# Fitting a minibinder to a SnoaL-like domain

An exposed β-strand offers backbone hydrogen bonds to almost any partner strand, so how can a binder recognize one in particular? Its side chains must fit the surroundings. On this SnoaL-like domain-containing protein, the site is a threonine-rich strand flanked by loops bearing proline, arginine and histidine.

Target sequence: MTEQIESSEASTGSVDDTMRPRHTEEAAVLAAADALIAAFGHHDVERYFAAFRPDASFVFHTHPERLESVADYRDLWRSWERDSGFRVIDCQSSNRRVDVYGECAVFTHDVVTTVENTDGPRAPIRTTTSERETIVFARSGGGWLAVHEHLSGR

Starting 68-residue minibinder: NTIIISVPDRNSGGGEWEELEIDLGSTREEIERQIRRFAKRLGFTPEDLAELMAFVDRLLRALRLSRQ

Backbone model:
Amino acid sequence: MTEQIESSEASTGSVDDTMRPRHTEEAAVLAAADALIAAFGHHDVERYFAAFRPDASFVFHTHPERLESVADYRDLWRSWERDSGFRVIDCQSSNRRVDVYGECAVFTHDVVTTVENTDGPRAPIRTTTSERETIVFARSGGGWLAVHEHLSGR
Amino acid sequence: NTIIISVPDRNSGGGEWEELEIDLGSTREEIERQIRRFAKRLGFTPEDLAELMAFVDRLLRALRLSRQ
């Protein structure tokens, strides 16, 4: 009898990465959320929207309709830039929680966002708001992409 | 629960921001009085005040908070 089975047991150290234990999965989702939040906070439009699956949906308490795609949200975002000189100045995340449910994960946090508008004679005007946000992630190609964002008041 | 609106303080040479903190539980009338006092302190013209009032009105409508 050979020791082939015993030497394969010596490789169990790498199993944590392939088994994707809950703490490793939570860390991966938190990393995806951090990247999304940082891109938003720096007004990095391309990195921000790349964090979402193209068919993601969005519910913002400040907008009357559910947005049914990244393309729809990008159009709205472009209208803000064009019509009011909208820019994100800062985004601070706190009270972050992640719950992983197989191929889906729910991220929640408190968010304090400062935006700037440049339309008008006393421009620029900055507005700082405190909100609650839920972002749902789905597994995508070994990583996590956002598939839904719900933004609400506190 | 509040929002903070910041404008440059042009009296200080443009390097400072002045803040108006609005309690989202306030009535529209209370908010308007806050805005008028803020604008008076910063030397807003009547035209600038009207534009700030319009800006805040649009913001509150978007947040859906003023009529609770």
């Amino acid at each position: 009898m050979t020791e082939q089975i015993e030497s394969s047991e010596a490789s169990t150290g790498s199993v944590d990465d392939t088994m994707r234990p809950r703490h490793t999965e939570e860390a991966a989702v938190l990393a995806a959320a951090d990247a999304l939040i940082a891109a938003f906070g720096h007004h990095d439009v391309e990195r921000y929207f790349a964090a979402f699956r193209p068919d993601a949906s969005f519910v913002f308490h400040t907008h009357p309709e559910r947005l049914e795609s990244v393309a729809d949200y990008r159009d709205l975002w472009r209208s803000w830039e064009r019509d009011s000189g909208f820019r994100v100045i800062d985004c601070q995340s706190s009270n972050r929680r992640v719950d992983v449910y197989g191929e889906c994960a729910v991220f929640t946090h408190d968010v304090v966002t400062t935006v700037e508008n440049t339309d008008g004679p006393r421009a620029p005007i900055r507005t700082t708001t405190s909100e609650r946000e839920t972002i749902v992630f789905a597994r995508s190609g070994g990583g996590w992409l956002a598939v839904h964002e719900h933004l609400s008041g506190r | 629960n509040t929002i903070i609106i910041s404008v440059p303080d042009r009296n200080s040479g443009g390097g400072e921001w002045e803040e108006l903190e609005i309690d989202l539980g306030s009535t529209r009338e209370e908010i308007e009085r806050q805005i008028r006092r803020f604008a008076k302190r910063l030397g807003f013209t009547p035209e600038d005040l009207a534009e700030l009032m319009a800006f805040v009105d649009r913001l509150l409508r978007a947040l859906r908070l003023s009529r609770q």

All structures and binding outcomes here are computational predictions, and none has been measured.

The binder's first strand pairs with the target's, Ile4 with Thr128 and Ser6 with Arg126, while its second helix lies alongside. Each candidate carries substitutions in the template, the best binder so far.

## 1. A62M

Q: Would the A62M candidate outcompete the template for the target?

A: Plausibly not; they look evenly matched. Ala62, in the second helix, rests against target Thr62. Methionine keeps that contact, but its extra length finds no new partner.

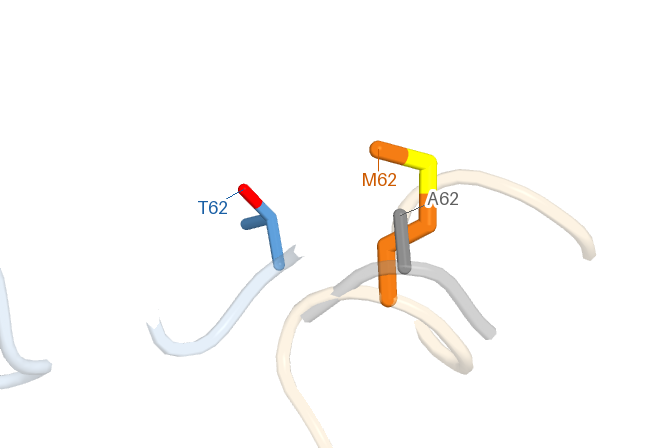
A62M beside target Thr62, with the old side chain gray, the new one orange and target residues blue. Each close-up shows one of several predicted models, with close polar atoms joined by dashes; only those that persist from model to model count as bonds in the text.

## 2. I5V and L59F

Q: If the template acquires I5V and L59F, which way does binding move?

A: Sharply downward, most likely. Strand position 5 grazes target Ile125 and Arg126 either way. On the helix, Leu59 meets target Thr127, while phenylalanine also reaches Thr129, and binder Ser66 gains hydrogen bonds to target His61. Added contacts do not explain the loss, and neither substitution can be blamed individually.

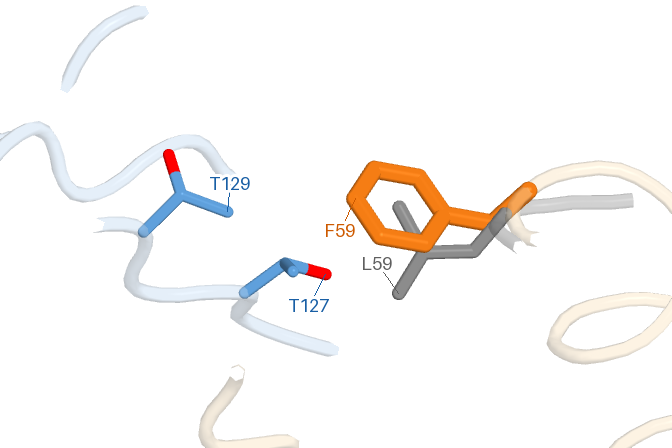
L59F with target Thr127 and Thr129.

## 3. I3Y

Q: Does I3Y enhance binding?

A: No, predicted binding falls greatly. Ile3, on the first strand, lies against target Thr129, and tyrosine touches Thr127 as well. A compact, β-branched side chain may suit this strand better than a broad ring.

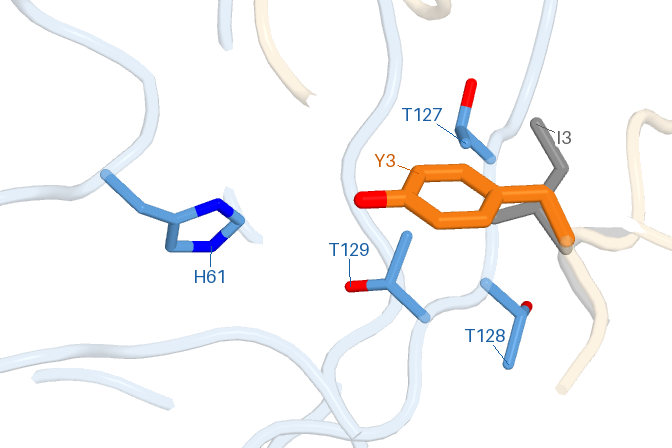
I3Y with target His61, Thr127, Thr128 and Thr129.

## 4. R10Q and L59I

Q: Would a candidate with R10Q and L59I beat the template?

A: Plausibly not; they appear level. Loop residue Arg10 hydrogen-bonds to the backbone of target Pro121 and leans on Arg122 despite their like charges. Glutamine gives up both, and Ile59 only brushes target Thr127. Relief of repulsion, plus a new bond from binder Leu42's backbone to Arg122, may compensate.

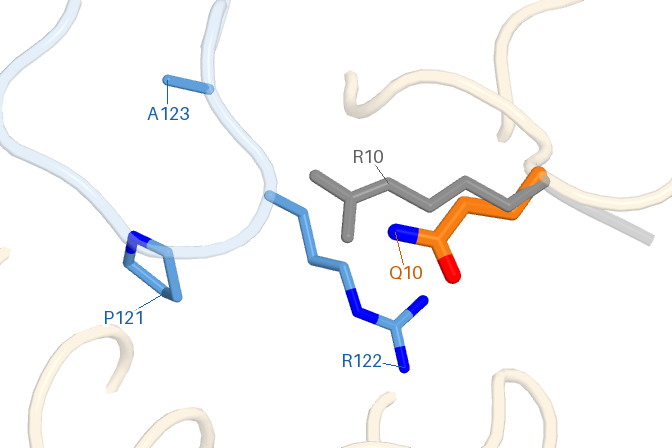
R10Q with target Pro121, Arg122 and Ala123.

## 5. R64T

Q: Where would R64T take binding?

A: Probably nowhere. Helix residue Arg64 hydrogen-bonds to the backbone of target His61, whereas the shorter threonine makes no lasting contact. That bond seems dispensable.

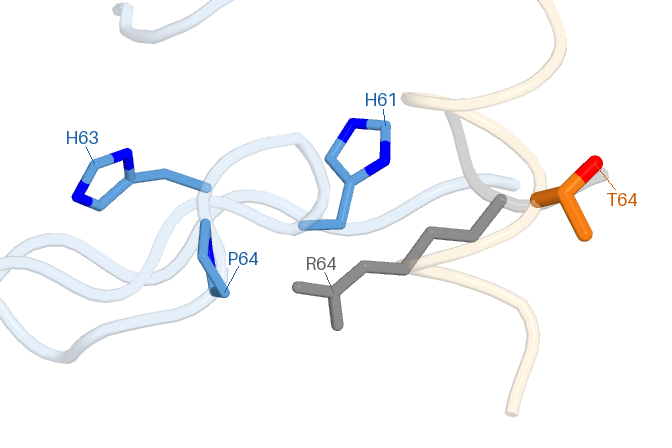
R64T near target His61, His63 and Pro64.

## 6. F44M

Q: Does F44M strengthen binding?

A: No, predicted binding is about unchanged. Phenylalanine and methionine at this loop position both nestle against target Arg122, so an aromatic ring appears unnecessary.

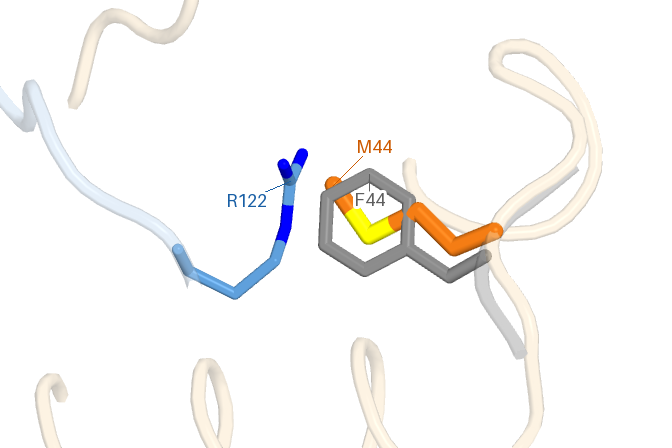
F44M beside target Arg122.

## 7. R58L

Q: Would the R58L candidate win out over the template?

A: No, plausibly it would lose by a wide margin. Neither side chain at this helix position touches the target consistently, so contacts offer no explanation. Arginine's charge might matter at a distance or within the binder.

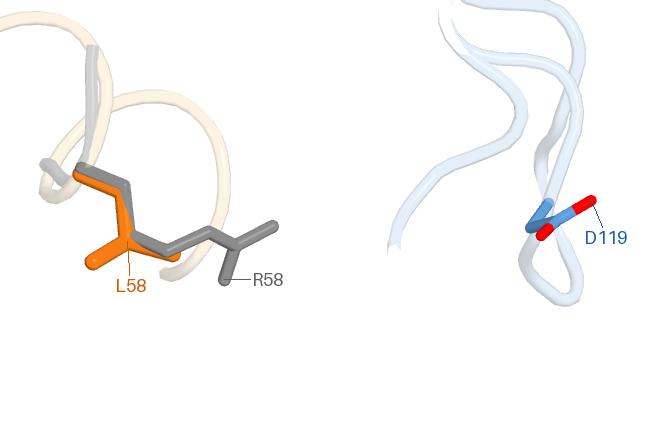
R58L with target Asp119.

## 8. I4M and F44K

Q: Suppose the template takes on I4M and F44K: how does binding respond?

A: It most likely drops steeply. Met4 preserves the backbone bond to target Thr128, but Lys44 leaves target Arg122, and binder Arg10 loses its hold on Pro121 and Arg122. Lysine could be repelled by that arginine, though a contribution from Met4 cannot be excluded.

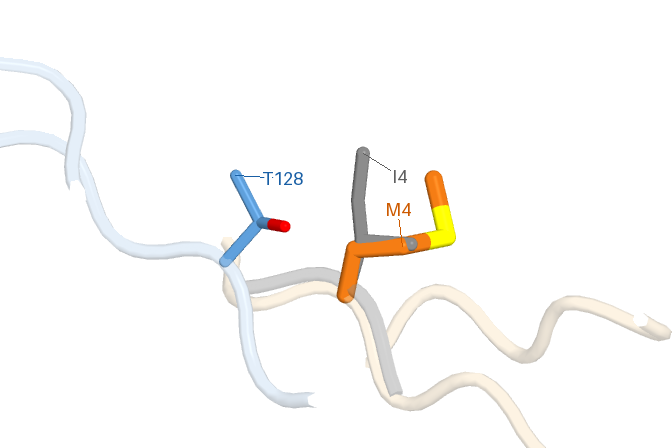
I4M beside target Thr128.

## 9. E51H

Q: Does E51H enhance binding?

A: Yes, it is predicted to. Helix residue Glu51 touches target Pro121, while histidine covers Gly120 too. Binder Leu42's backbone gains a bond to target Arg122, although Val7 loosens from target Ile125. A flat, largely neutral ring may fit this glycine-proline turn better than a carboxylate near target Asp119. This candidate becomes the template.

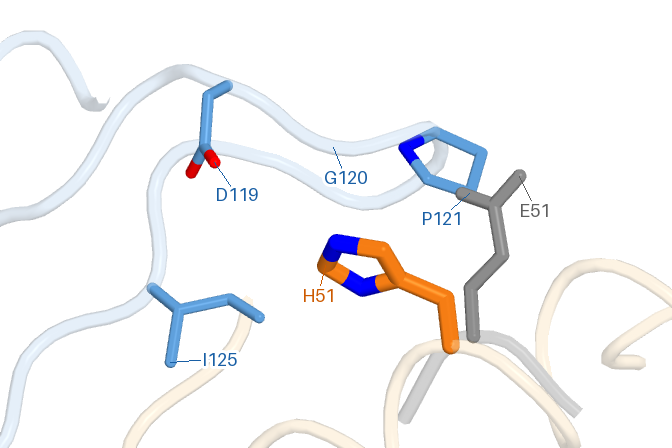
E51H with target Asp119, Gly120, Pro121 and Ile125.

## 10. L65R

Q: Would the L65R candidate outcompete the new template?

A: Plausibly not; they are closely matched. Near the helix's end, Leu65 skims target His61, and arginine instead skims Thr62, His63 and Pro64. One glancing contact seems as good as another.

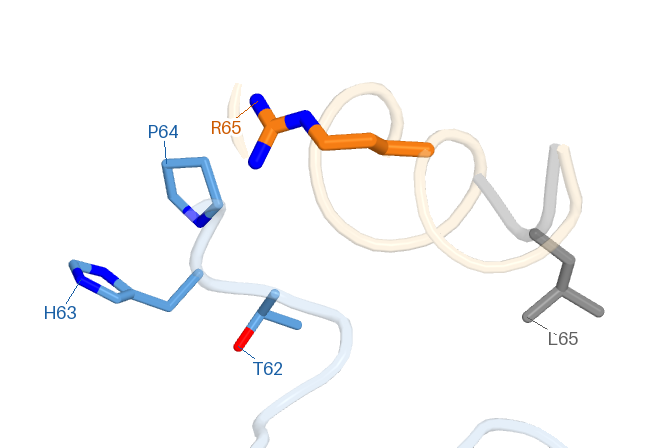
L65R near target Thr62, His63 and Pro64, with the old binder overlaid on the new pose.

## 11. V7E

Q: If the template acquires V7E, which way does binding go?

A: Far downward, most likely. Strand residue Val7 lightly touches target Arg122, Pro124 and Ile125. Glutamate forms a salt bridge with Arg122 and presses on Ile125, but binder Arg10 loses its bond to target Pro121. Stripping water from a charge beside isoleucine may cost more than the bridge repays.

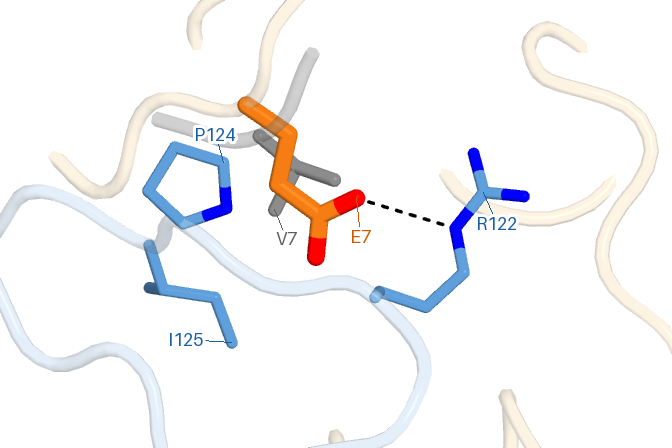
V7E with target Arg122, Pro124 and Ile125.

## 12. F44M and L63Y

Q: Do F44M and L63Y together improve binding?

A: Yes, modelled binding improves. Met44 keeps the contact with target Arg122. Helix residue Leu63 only just reaches target His61, Thr62, Thr129 and Glu131, whereas tyrosine settles against the first three and hydrogen-bonds to Glu131.

Elsewhere, binder Val7 closes on target Arg122 and Ile125, Pro8 replaces Leu42 as a backbone partner for Arg122, and Asp48 leaves target Pro121. F44M alone was neutral on the earlier template, so Tyr63 is the likelier cause, though it is not tested separately. Both substitutions enter the template.

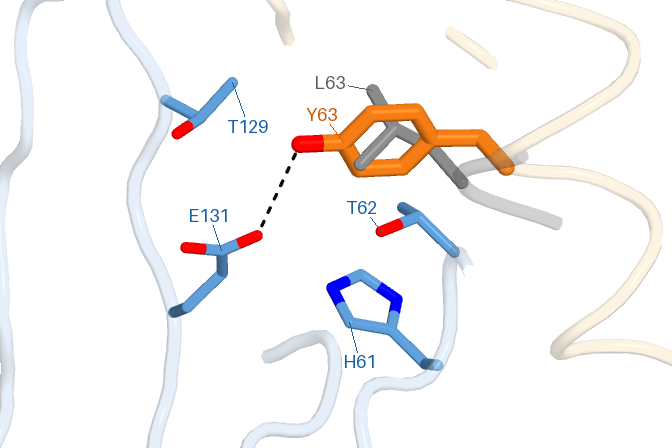
L63Y with target His61, Thr62, Thr129 and Glu131.

## 13. I4T

Q: Would the I4T candidate beat this template?

A: Plausibly not; they look even. The bond to target Thr128 runs through the backbone and survives, and threonine retains isoleucine's strand-favoring β-branch.

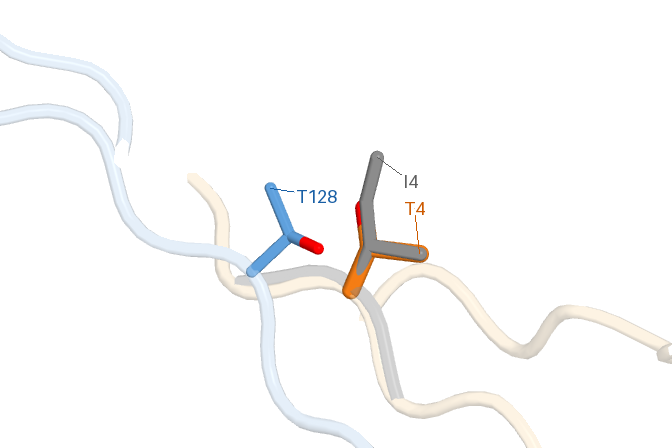
I4T beside target Thr128.

## 14. I3Y

Q: With Tyr63 now in the binder, where would I3Y move binding?

A: Downward, most likely. Tyr3 touches target Thr129 as isoleucine does, but binder Tyr63 loses its packing against target His61, Thr62 and Thr129. The rings may compete for space, although I3Y also lost with Leu63, so that cannot be the whole explanation.

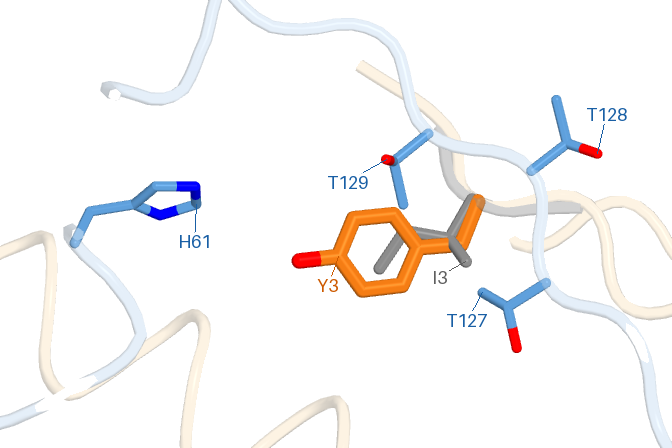
I3Y with target His61, Thr127, Thr128 and Thr129.

## 15. R10Y and M44Y

Q: Do R10Y and M44Y enhance binding?

A: No, they reduce predicted binding. Tyr10 retains arginine's contact with target Arg122 and its bond to Ala123's backbone, but not the bond to Pro121. Tyr44 merely grazes Arg122, which methionine held closely.

Binder Val7 and Pro8 also release Arg122, His51 trades a hydrogen bond to target Asp119 for packing, and Leu52 reaches target Ile125. The rings together may crowd this loop, but their separate effects are unknown.

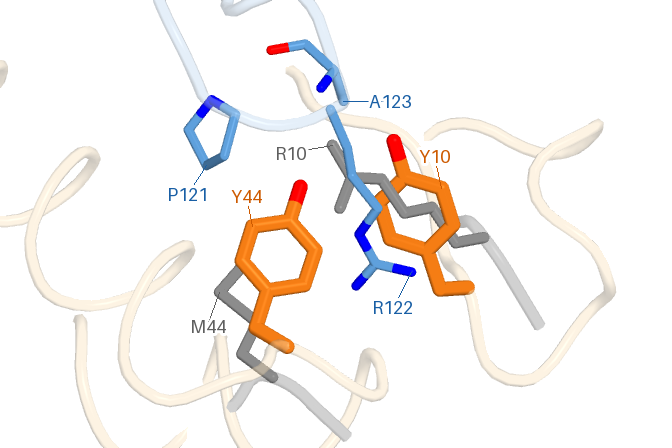
R10Y and M44Y with target Pro121, Arg122 and Ala123.

## 16. A62M

Q: Would A62M give the current template an edge?

A: Plausibly not; the two again look equal. Even beside Tyr63, methionine reaches only target Thr62, just as alanine does.

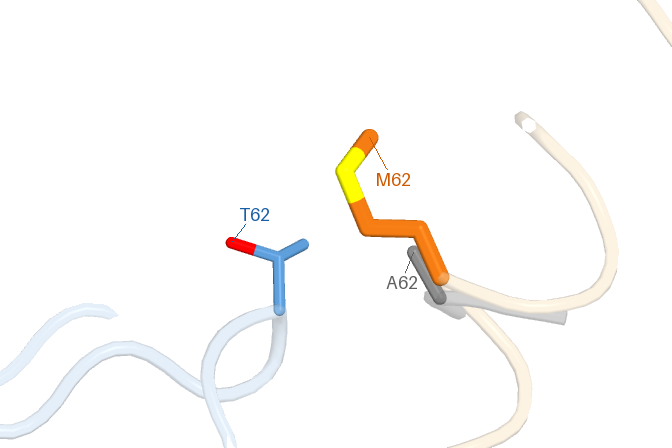
A62M beside target Thr62.

## What this target wants

The best design is candidate 12, carrying F44M, E51H and L63Y. Its modelled interface is confident, and it is predicted to bind far better than the starting binder.

Final sequence: NTIIISVPDRNSGGGEWEELEIDLGSTREEIERQIRRFAKRLGMTPEDLAHLMAFVDRLLRAYRLSRQ

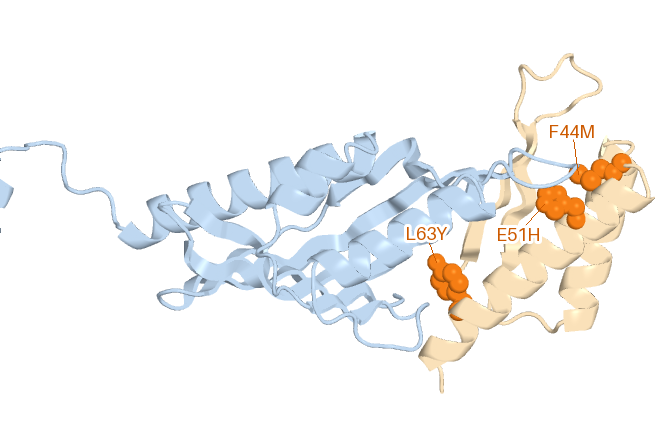
The final complex, with the target pale blue, the binder pale orange and side chains that differ from the start as orange spheres.

The predictions favor strand pairing through binder positions 4 and 6, with compact hydrophobic side chains at 3 and 7. On the helix, they favor histidine at 51 over the target's Gly120-Pro121 turn and, probably, tyrosine at 63, whose hydroxyl reaches target Glu131. Binder Phe55 and Leu59 cover target Ile125 and Thr127 throughout the successive templates. Around target Arg122, the preferred arrangement combines phenylalanine or methionine at 44 with a salt bridge from binder Asp48.

Positions 62, 64 and 65 tolerate the substitutions tried. The predictions argue against tyrosine at 3, glutamate at 7 and leucine in place of Arg58, and against the pairs I5V with L59F, I4M with F44K, and R10Y with M44Y. An added contact is no guarantee: check what it does to its neighbors.